The site on this MmcQ/YjbR family DNA-binding protein from Bacteroidota posed a mixed chemical problem: a binder had to cover aromatic rings and a methionine while accommodating the lysines and carboxylates around them. Every structure and outcome here was predicted, and nothing was measured.

Target sequence: MNIEDFRTYCLSFKGAYEKMPFEKAASAYDRNLLVFCVAEKWFCFVNVETFDFCNIKCAPDRIVDLQERYEGVTPAYHMNKKHWISVHFDKDVPDRTIEDLVKQSYDLVAASLPKKERAALQTP

Starting nanobody: QLQLVESGGGLVQAGGSLRLSCTASGSYDSMGWFRQGPGKEREFVAYIFVNSGSIYYADSVKGRFTISRDNAKNTLYLQMNSLKSEDTAVYYCAALEDSPSSLMVWGKGTRVTVSS

The predicted pose of the binder on its target:
């Protein structure tokens, strides 16, 4: 899975959009942080220059099992380790599993929205 | 709910210094400063990720501005040196909540005016 496929998948979720909040940063690495959002909430982010891993939300009761099962699932680099994991591309995590984990992150974040905003996401 | 309160804005002459503060009411994963100048879109200034300690600066402020934290006071600082008229803006503190919601929360802003 390449960055274009990954980006397309993340944007396929209802209400999903992208930001590059640090595009004026002094370093090229910092400029290339791509963030996927729903209703101002972050559900996934990745560095498009390196495309080595993404950071996603994860249910706390799944984190240890995922990290034990996959070398490519590690404690979150930037974020709180209780609610976030890093999922590495081109390691032992199958592309389908990466997609399922990103979807779960989106679902967790979307479920946390106020009732009105959740209802708007269900409207065709 | 996470709340952010900025302080430290004011009027300063070009070449001068100011220190902005932002006190958070709770836990966050990342936090930083953004600014909006007259007739401009809000832009990133400086940002920190708590767990990695990674610090990002906008090119326009690198070398002049320093972001730092006081964990005991749950307070983020922006030390602004060698201020230019182009730095005139409302400065906003923003944080990504340490919660299941992962909401980006914004303060009300503090005005910085740099006179020539």
């Amino acid at each position: 899975m390449n960055i274009e496929d990954f980006r397309t998948y993340c944007l396929s979720f209802k209400g999903a959009y992208e930001k590059m909040p640090f595009e004026k940063a002094a370093s090229a690495y910092d400029r290339n942080l791509l963030v996927f959002c729903v209703a101002e909430k972050w559900f996934c982010f990745v560095n498009v220059e390196t495309f080595d891993f993404c950071n996603i939300k994860c249910a706390p009761d799944r984190i240890v099992d995922l990290q034990e099962r996959y070398e490519g699932v590690t404690p979150a680099y930037h974020m709180n380790k209780k609610h976030w994991i890093s999922v590495h591309f081109d390691k032992d995590v199958p592309d389908r599993t990466i997609e399922d984990l990103v979807k779960q992150s989106y679902d967790l974040v979307a479920a946390s929205l106020p009732k009105k905003e959740r209802a708007a996401l269900q409207t065709p | 709910q996470l709340q952010l309160v900025e302080s430290g804005g004011g009027l300063v002459q070009a070449g001068g210094s100011l220190r902005l503060s932002c006190t958070a009411s709770g836990s966050y994963d990342s936090m930083g400063w953004f600014r909006q100048g007259p007739g401009k879109e809000r832009e990133f200034v400086a940002y920190i990720f708590v767990n990695s300690g990674s610090i990002y600066y906008a090119d326009s402020v690198k070398g002049r501005f320093t972001i730092s934290r006081d964990n005991a006071k749950n307070t983020l600082y922006l030390q602004m040196n060698s201020l230019k008229s182009e730095d005139t803006a409302v400065y906003y503190c923003a944080a990504l909540e340490d919660s299941p919601s992962s909401l980006m929360v914004w303060g009300k802003g503090t005005r910085v005016t740099v006179s020539s």

Numbering is sequential along each chain and follows no antibody scheme. At the start, the binder's framework and CDR2 lay against the target loop containing Phe22, CDR1 and CDR2 met the loop containing His78 and Met79, and CDR3 ran along the strand containing Trp42. Each step was made on the working design, the best so far, and compared with it.

## Step 1: Positions 52 and 98

The binder's serine 52 was changed to lysine and aspartate 98 to leucine. Ser52 had touched the target's Tyr77 and hydrogen-bonded to His78, while Asp98 had bonded to target Asn80. Predicted affinity was far lower, and the starting design stayed. No reliable binding mode emerged, and neither substitution could be blamed alone.

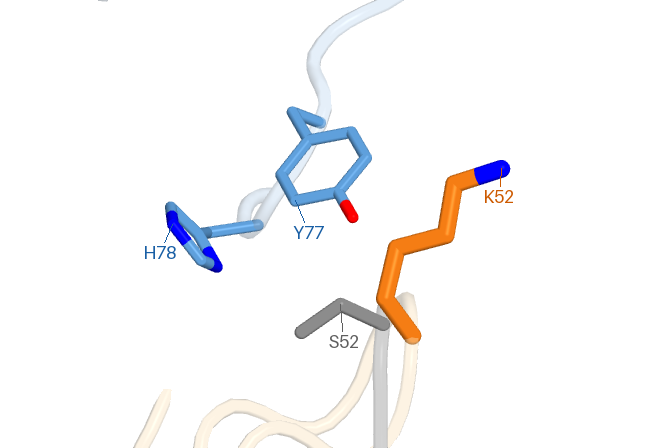
Serine 52 to lysine near target Tyr77 and His78, with the old side chain gray, the new one orange and target residues blue. Only one of the repeated predictions is pictured each time, with dashes for its possible hydrogen bonds; the discussion ignores those that don't recur across predictions.

## Step 2: Positions 52 and 56

Serine 52 to glycine was paired with tyrosine 56 to threonine. The serine had met target Tyr77 and His78, and the tyrosine Phe22 and Asp30. Predicted affinity decreased. Gly52 made no lasting contact, and Thr56 hydrogen-bonded to Asp30 but left Phe22. The new bond probably did not repay those losses.

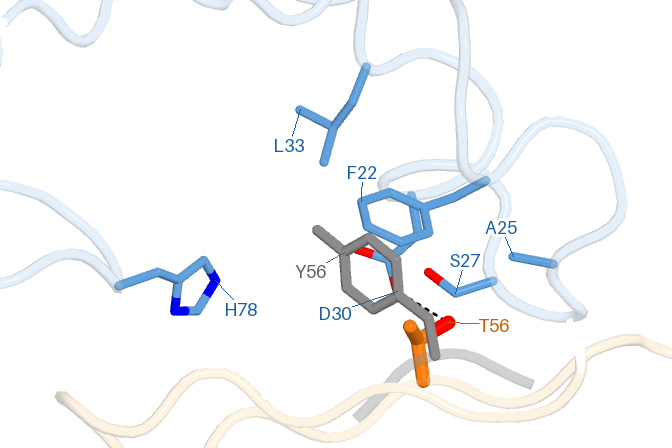
Tyrosine 56 to threonine, with target Phe22, Asp30 and His78.

## Step 3: Positions 47 and 52

Tyrosine 47 to leucine replaced a ring resting on target Phe22, and serine 52 to histidine replaced a hydrogen-bond partner of target His78. The predicted loss was large. The binder could not be placed with confidence, so lost aromatic contact and crowding near His78 both remained conjectures.

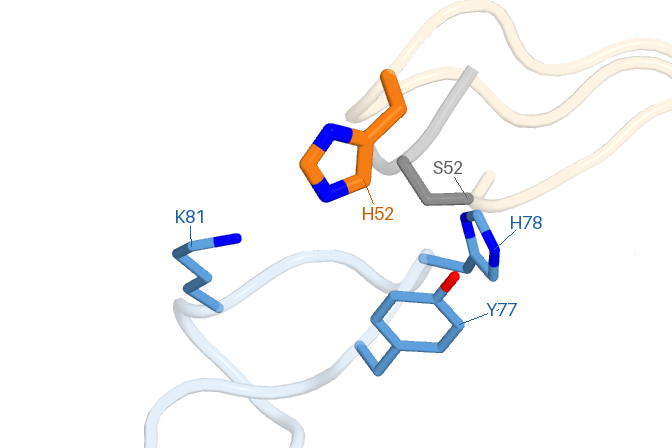
Serine 52 to histidine beside target Tyr77, His78 and Lys81.

## Step 4: Position 49

Phenylalanine 49, which sat among the target's Phe22, Trp42, His78 and Met79, was changed to glutamate. Predicted affinity decreased sharply, and no dependable complex formed in the model. Burying a carboxylate in this largely nonpolar patch would probably cost its hydration with little in return.

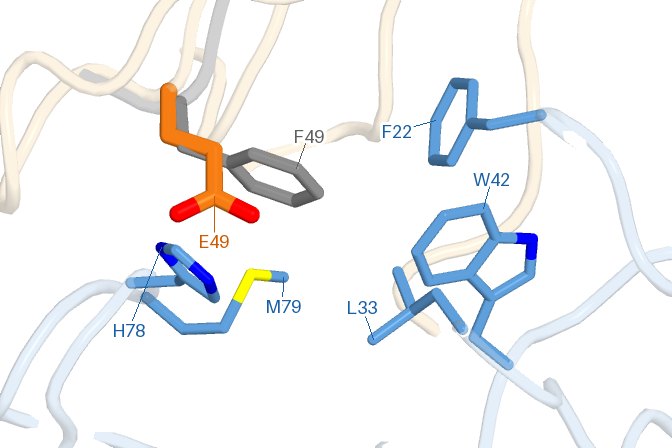
Phenylalanine 49 to glutamate, overlaid on the earlier pose among target Phe22, Trp42, His78 and Met79.

## Step 5: Position 49

Phenylalanine 49 to valine offered the same patch a small hydrophobic side chain. This too brought a large predicted loss and left the binding mode unresolved. Nonpolar character was apparently insufficient, perhaps because valine could not span the patch.

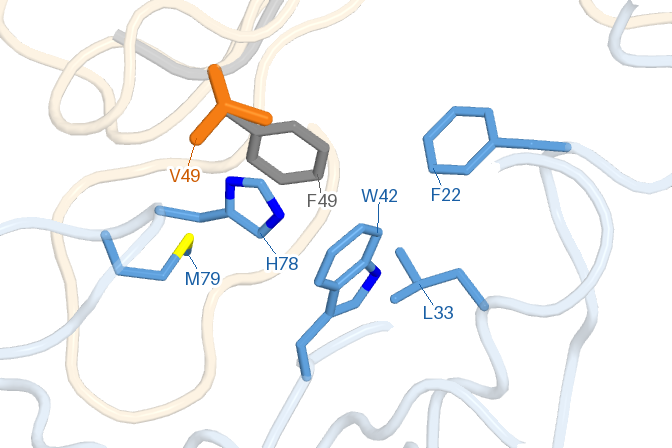
Phenylalanine 49 to valine, overlaid on the earlier pose with target Phe22, Trp42 and Met79.

## Step 6: Position 104

Methionine 104 was changed to glutamate. The methionine had leaned on target Trp42 and shared a main-chain hydrogen bond with target Glu40. Predicted affinity increased, and this became the working design. Glu104 kept that bond and formed a salt bridge with target Lys19, which seemingly outweighed the nearby negative charge of Glu40.

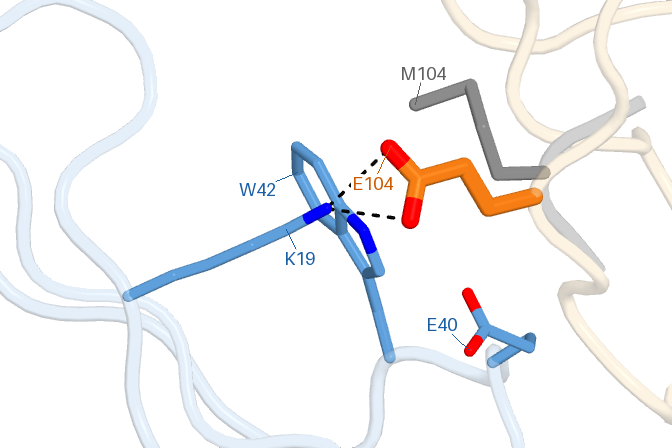
Methionine 104 to glutamate, with target Lys19, Glu40 and Trp42.

## Step 7: Position 103

Leucine 103, now lying against target Glu40 and Lys41, was changed to methionine. The modelled interface deteriorated. Met103 held on to Lys41 but not Glu40, suggesting that branched leucine filled this spot better than a flexible chain.

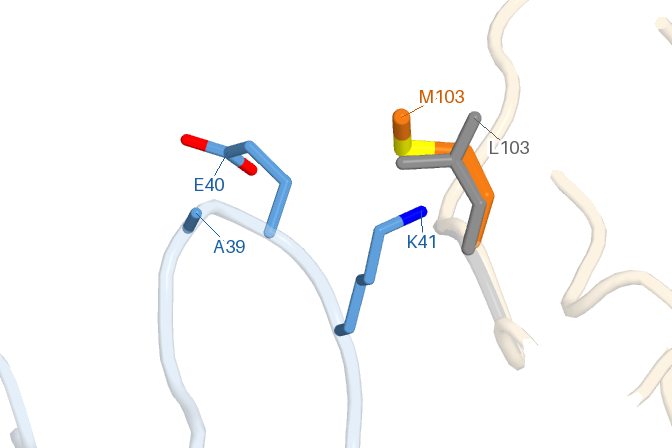
Leucine 103 to methionine beside target Ala39, Glu40 and Lys41.

## Step 8: Positions 103 and 104

Leucine 103 to glutamate and glutamate 104 to glutamine shifted the negative charge along CDR3. The leucine had covered target Glu40 and Lys41, and the glutamate had paired with target Lys19. Predicted affinity was lower. Glu103 formed a salt bridge with Lys41, but Gln104 only grazed the target, and binder Ser102 lost its main-chain bond to target Trp42. The new ion pair apparently could not replace the old arrangement.

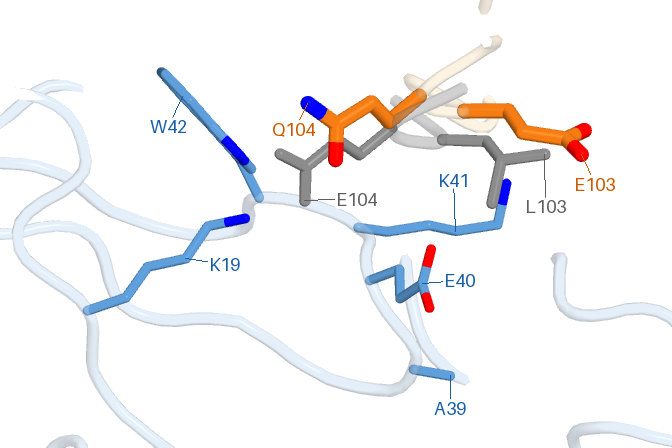
Leucine 103 to glutamate and glutamate 104 to glutamine, with target Lys19, Glu40 and Lys41.

## Step 9: Positions 101 and 102

Serine 101 was changed to glutamine and serine 102 to glutamate. Ser101 had touched target Lys41, while Ser102 had hydrogen-bonded to target Lys57 and the Trp42 backbone. A large predicted loss followed, with no trustworthy placement of the binder. Despite the neighbouring lysines, there may have been too little room for longer side chains.

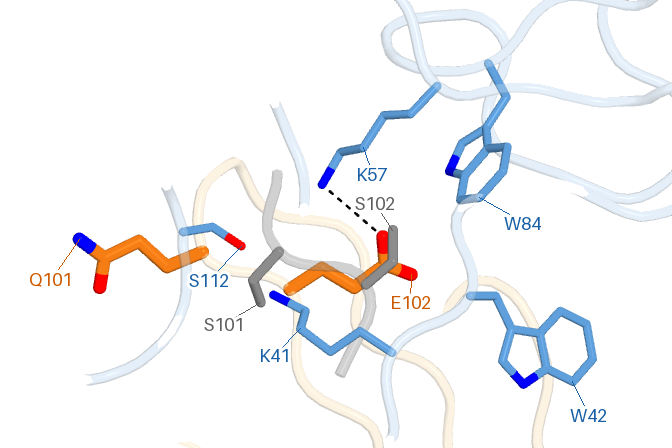
Serine 101 to glutamine and serine 102 to glutamate near target Lys41, Trp42 and Lys57.

## Step 10: Position 104

Glutamate 104 to valine removed the charge that lay near both Lys19 and Glu40 of the target. Predicted affinity was much lower. Val104 retained the backbone bond to Glu40, but the Lys19 salt bridge disappeared, as did the main-chain bond from binder Ser102 to target Trp42. The glutamate probably helped seat this whole stretch of CDR3.

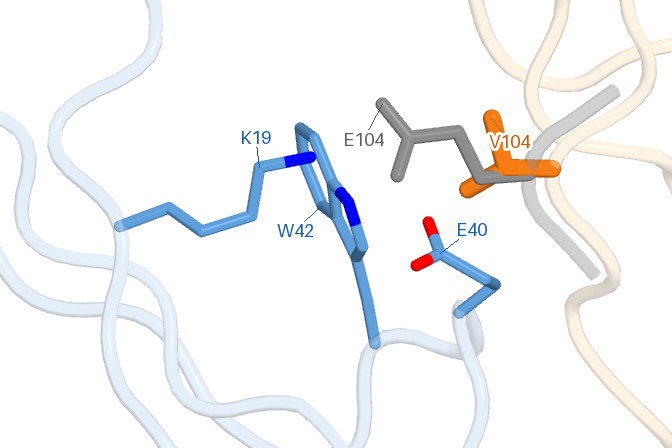
Glutamate 104 to valine, with target Lys19, Glu40 and Trp42.

## Step 11: Positions 51 and 54

Asparagine 51 to glutamate came with serine 54 to proline. Asn51 had hydrogen-bonded to the backbone of target His78 and Met79, whereas Ser54 had scarcely reached that loop. Predicted affinity decreased steeply, and the geometry of the complex was uncertain. Glutamate lacks asparagine's side-chain donor and proline restricts the backbone, so either could have disturbed CDR2.

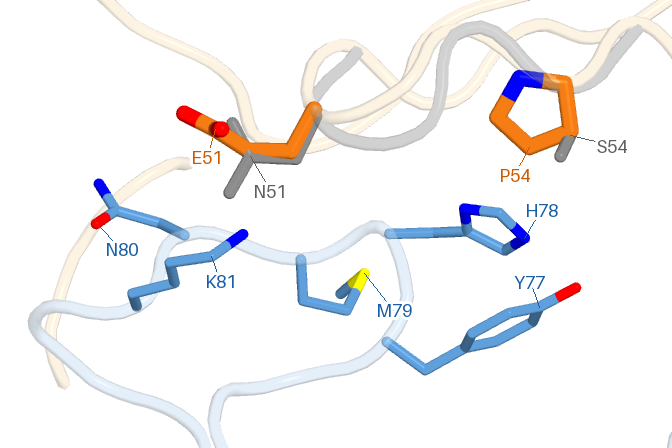
Asparagine 51 to glutamate and serine 54 to proline beside target Tyr77, His78 and Met79.

## Step 12: Positions 100 and 102

Proline 100 was changed to leucine and serine 102 to threonine. Both had bonded to target Lys57, with the proline also touching His83 and the serine pairing with Trp42. The result was a predicted loss. Those interactions survived, and Thr102 reached target Trp84, but binder Asp29 lost its hydrogen bond to Trp84 and binder Asn51 its bond to target Met79. The added bulk may have displaced the other loops.

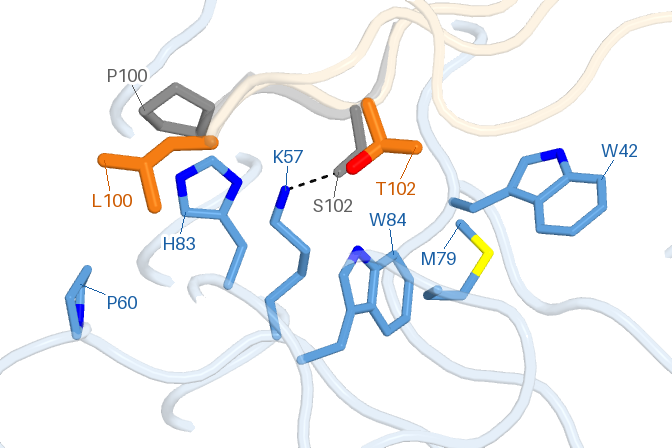
Proline 100 to leucine and serine 102 to threonine, with target Trp42, Lys57, His83 and Trp84.

## Step 13: Position 49

Phenylalanine 49, contacting target Phe22, His78 and Met79 in the working design, was changed to isoleucine. Predicted affinity was far lower, with no convincing docked arrangement. As with valine, a branched aliphatic group seemed a poor replacement for a broad, flat ring.

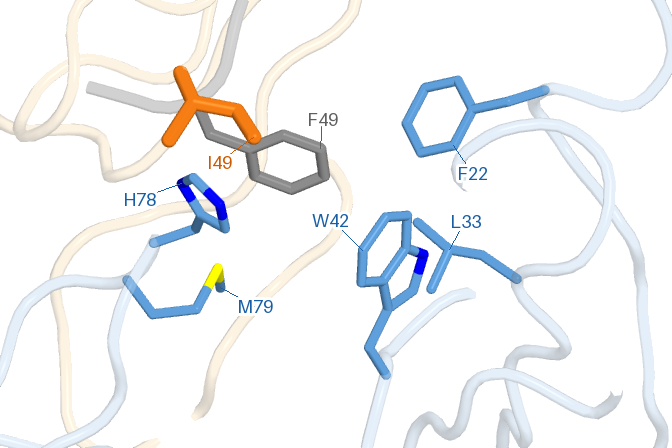
Phenylalanine 49 to isoleucine among target Phe22, Trp42, His78 and Met79.

## Step 14: Position 56

Tyrosine 56 was changed to histidine. The tyrosine had rested on target Phe22 and Asp30 and hydrogen-bonded to His78. The modelled interface deteriorated severely. His56 bonded to Asp30 but reached neither Phe22 nor His78. Threonine had behaved similarly, suggesting that tyrosine's length let it link the two target loops.

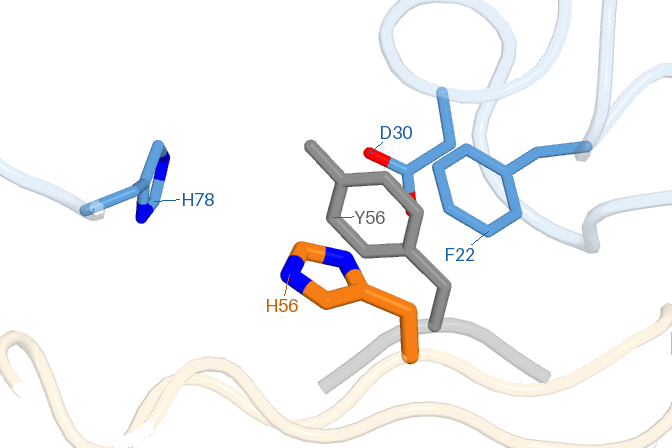
Tyrosine 56 to histidine, with target Phe22, Asp30 and His78.

## Step 15: Positions 29 and 100

Aspartate 29 to glutamate accompanied proline 100 to asparagine. Asp29 had touched target Met79 and bonded to Trp84 and the Asn80 backbone, while Pro100 had met target Lys57 and His83. There was a predicted gain, and both substitutions joined Glu104 in the working design.

Glu29 kept the aspartate's contacts and Asn100 only brushed the target, so local contacts did not explain the gain. Binder Ser102 and Glu104 engaged target Trp42 more closely, perhaps because CDR3 had resettled, but neither substitution was tested alone.

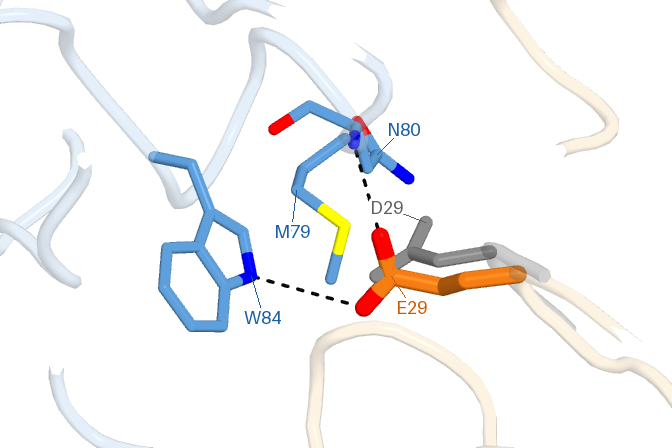
Aspartate 29 to glutamate beside target Met79, Asn80 and Trp84.

## Step 16: Positions 96 and 99

Leucine 96 was changed to methionine and serine 99 to leucine. Leu96 had lain on target Trp42, and Ser99 had touched target Asn80 and hydrogen-bonded to Lys57 and His83. Predicted affinity decreased greatly. Met96 added contact with target Met79, but Leu99 found no stable partner. Losing the serine's polar interactions was a plausible cause, though the pair was not separated.

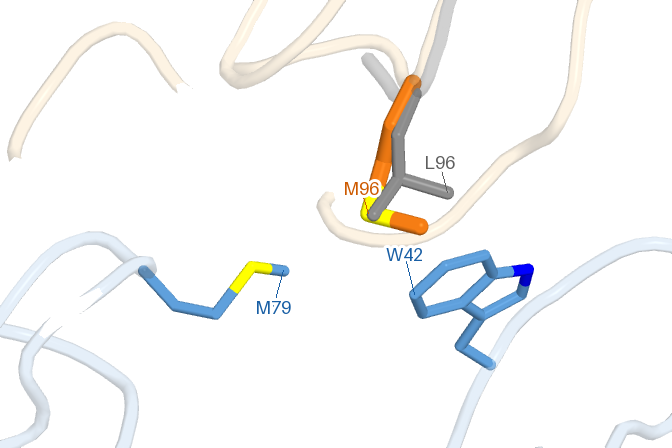
Leucine 96 to methionine, with target Trp42 and Met79.

## Step 17: Positions 49 and 52

Phenylalanine 49 to tryptophan was combined with serine 52 to aspartate. The phenylalanine had contacted target Phe22, His78 and Met79, and the serine had bonded to His78. Predicted affinity was higher, and both substitutions were kept. Trp49 preserved the ring's contacts and also reached target Leu33 and Trp42, while Asp52 maintained the His78 bond. Fuller coverage by the indole was a likely reason, although the aspartate may have contributed.

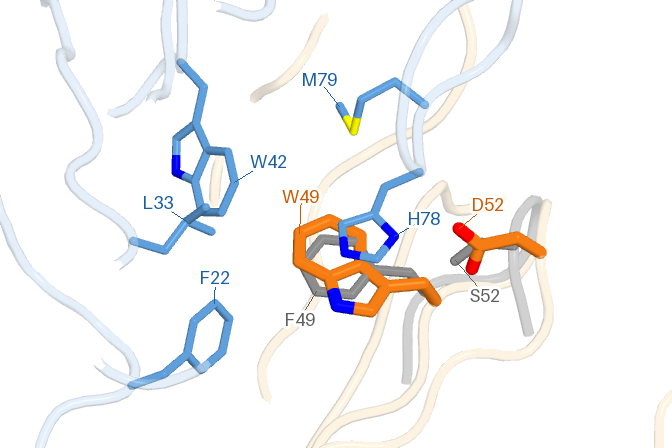
Phenylalanine 49 to tryptophan and serine 52 to aspartate, with target Phe22, Leu33, Trp42, His78 and Met79.

## What the predictions favored

The best design overall carried Glu29, Trp49, Asp52, Asn100 and Glu104. Its predicted affinity was far higher than that of the starting nanobody, and its interface was modelled with confidence.

Final sequence: QLQLVESGGGLVQAGGSLRLSCTASGSYESMGWFRQGPGKEREFVAYIWVNDGSIYYADSVKGRFTISRDNAKNTLYLQMNSLKSEDTAVYYCAALEDSNSSLEVWGKGTRVTVSS

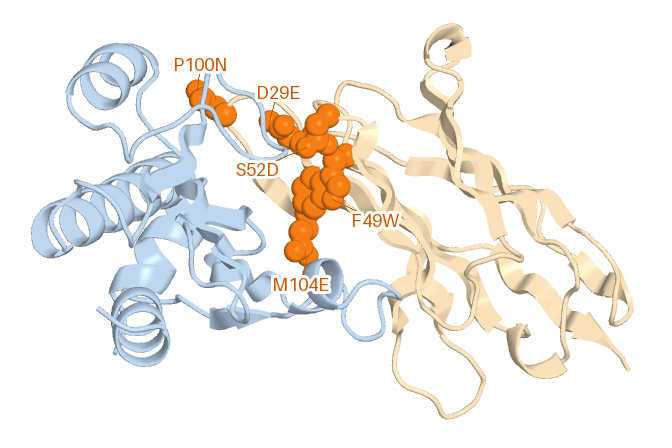
The whole final complex, with the target pale blue, the binder pale orange and side chains that differ from the start as orange spheres.

The predictions favored a large aromatic at binder position 49, against the target's Phe22, Leu33, Trp42, His78 and Met79, and a tyrosine at 56 spanning Phe22, Asp30 and His78. In CDR3 they favored leucine at 103 and glutamate at 104, the latter paired with target Lys19, along with main-chain bonds from positions 102 and 104 to target Trp42 and Glu40.

Around these anchors, the preferred designs had an acidic residue at binder position 29 and compact polar residues at 51, 52, 99, 100 and 102, although that evidence came only from paired substitutions. The changes to avoid, by these predictions, were an acidic or branched aliphatic side chain at 49, a shorter one at 56, loss of the charge at 104 and, less certainly, extra bulk at 99 or 102.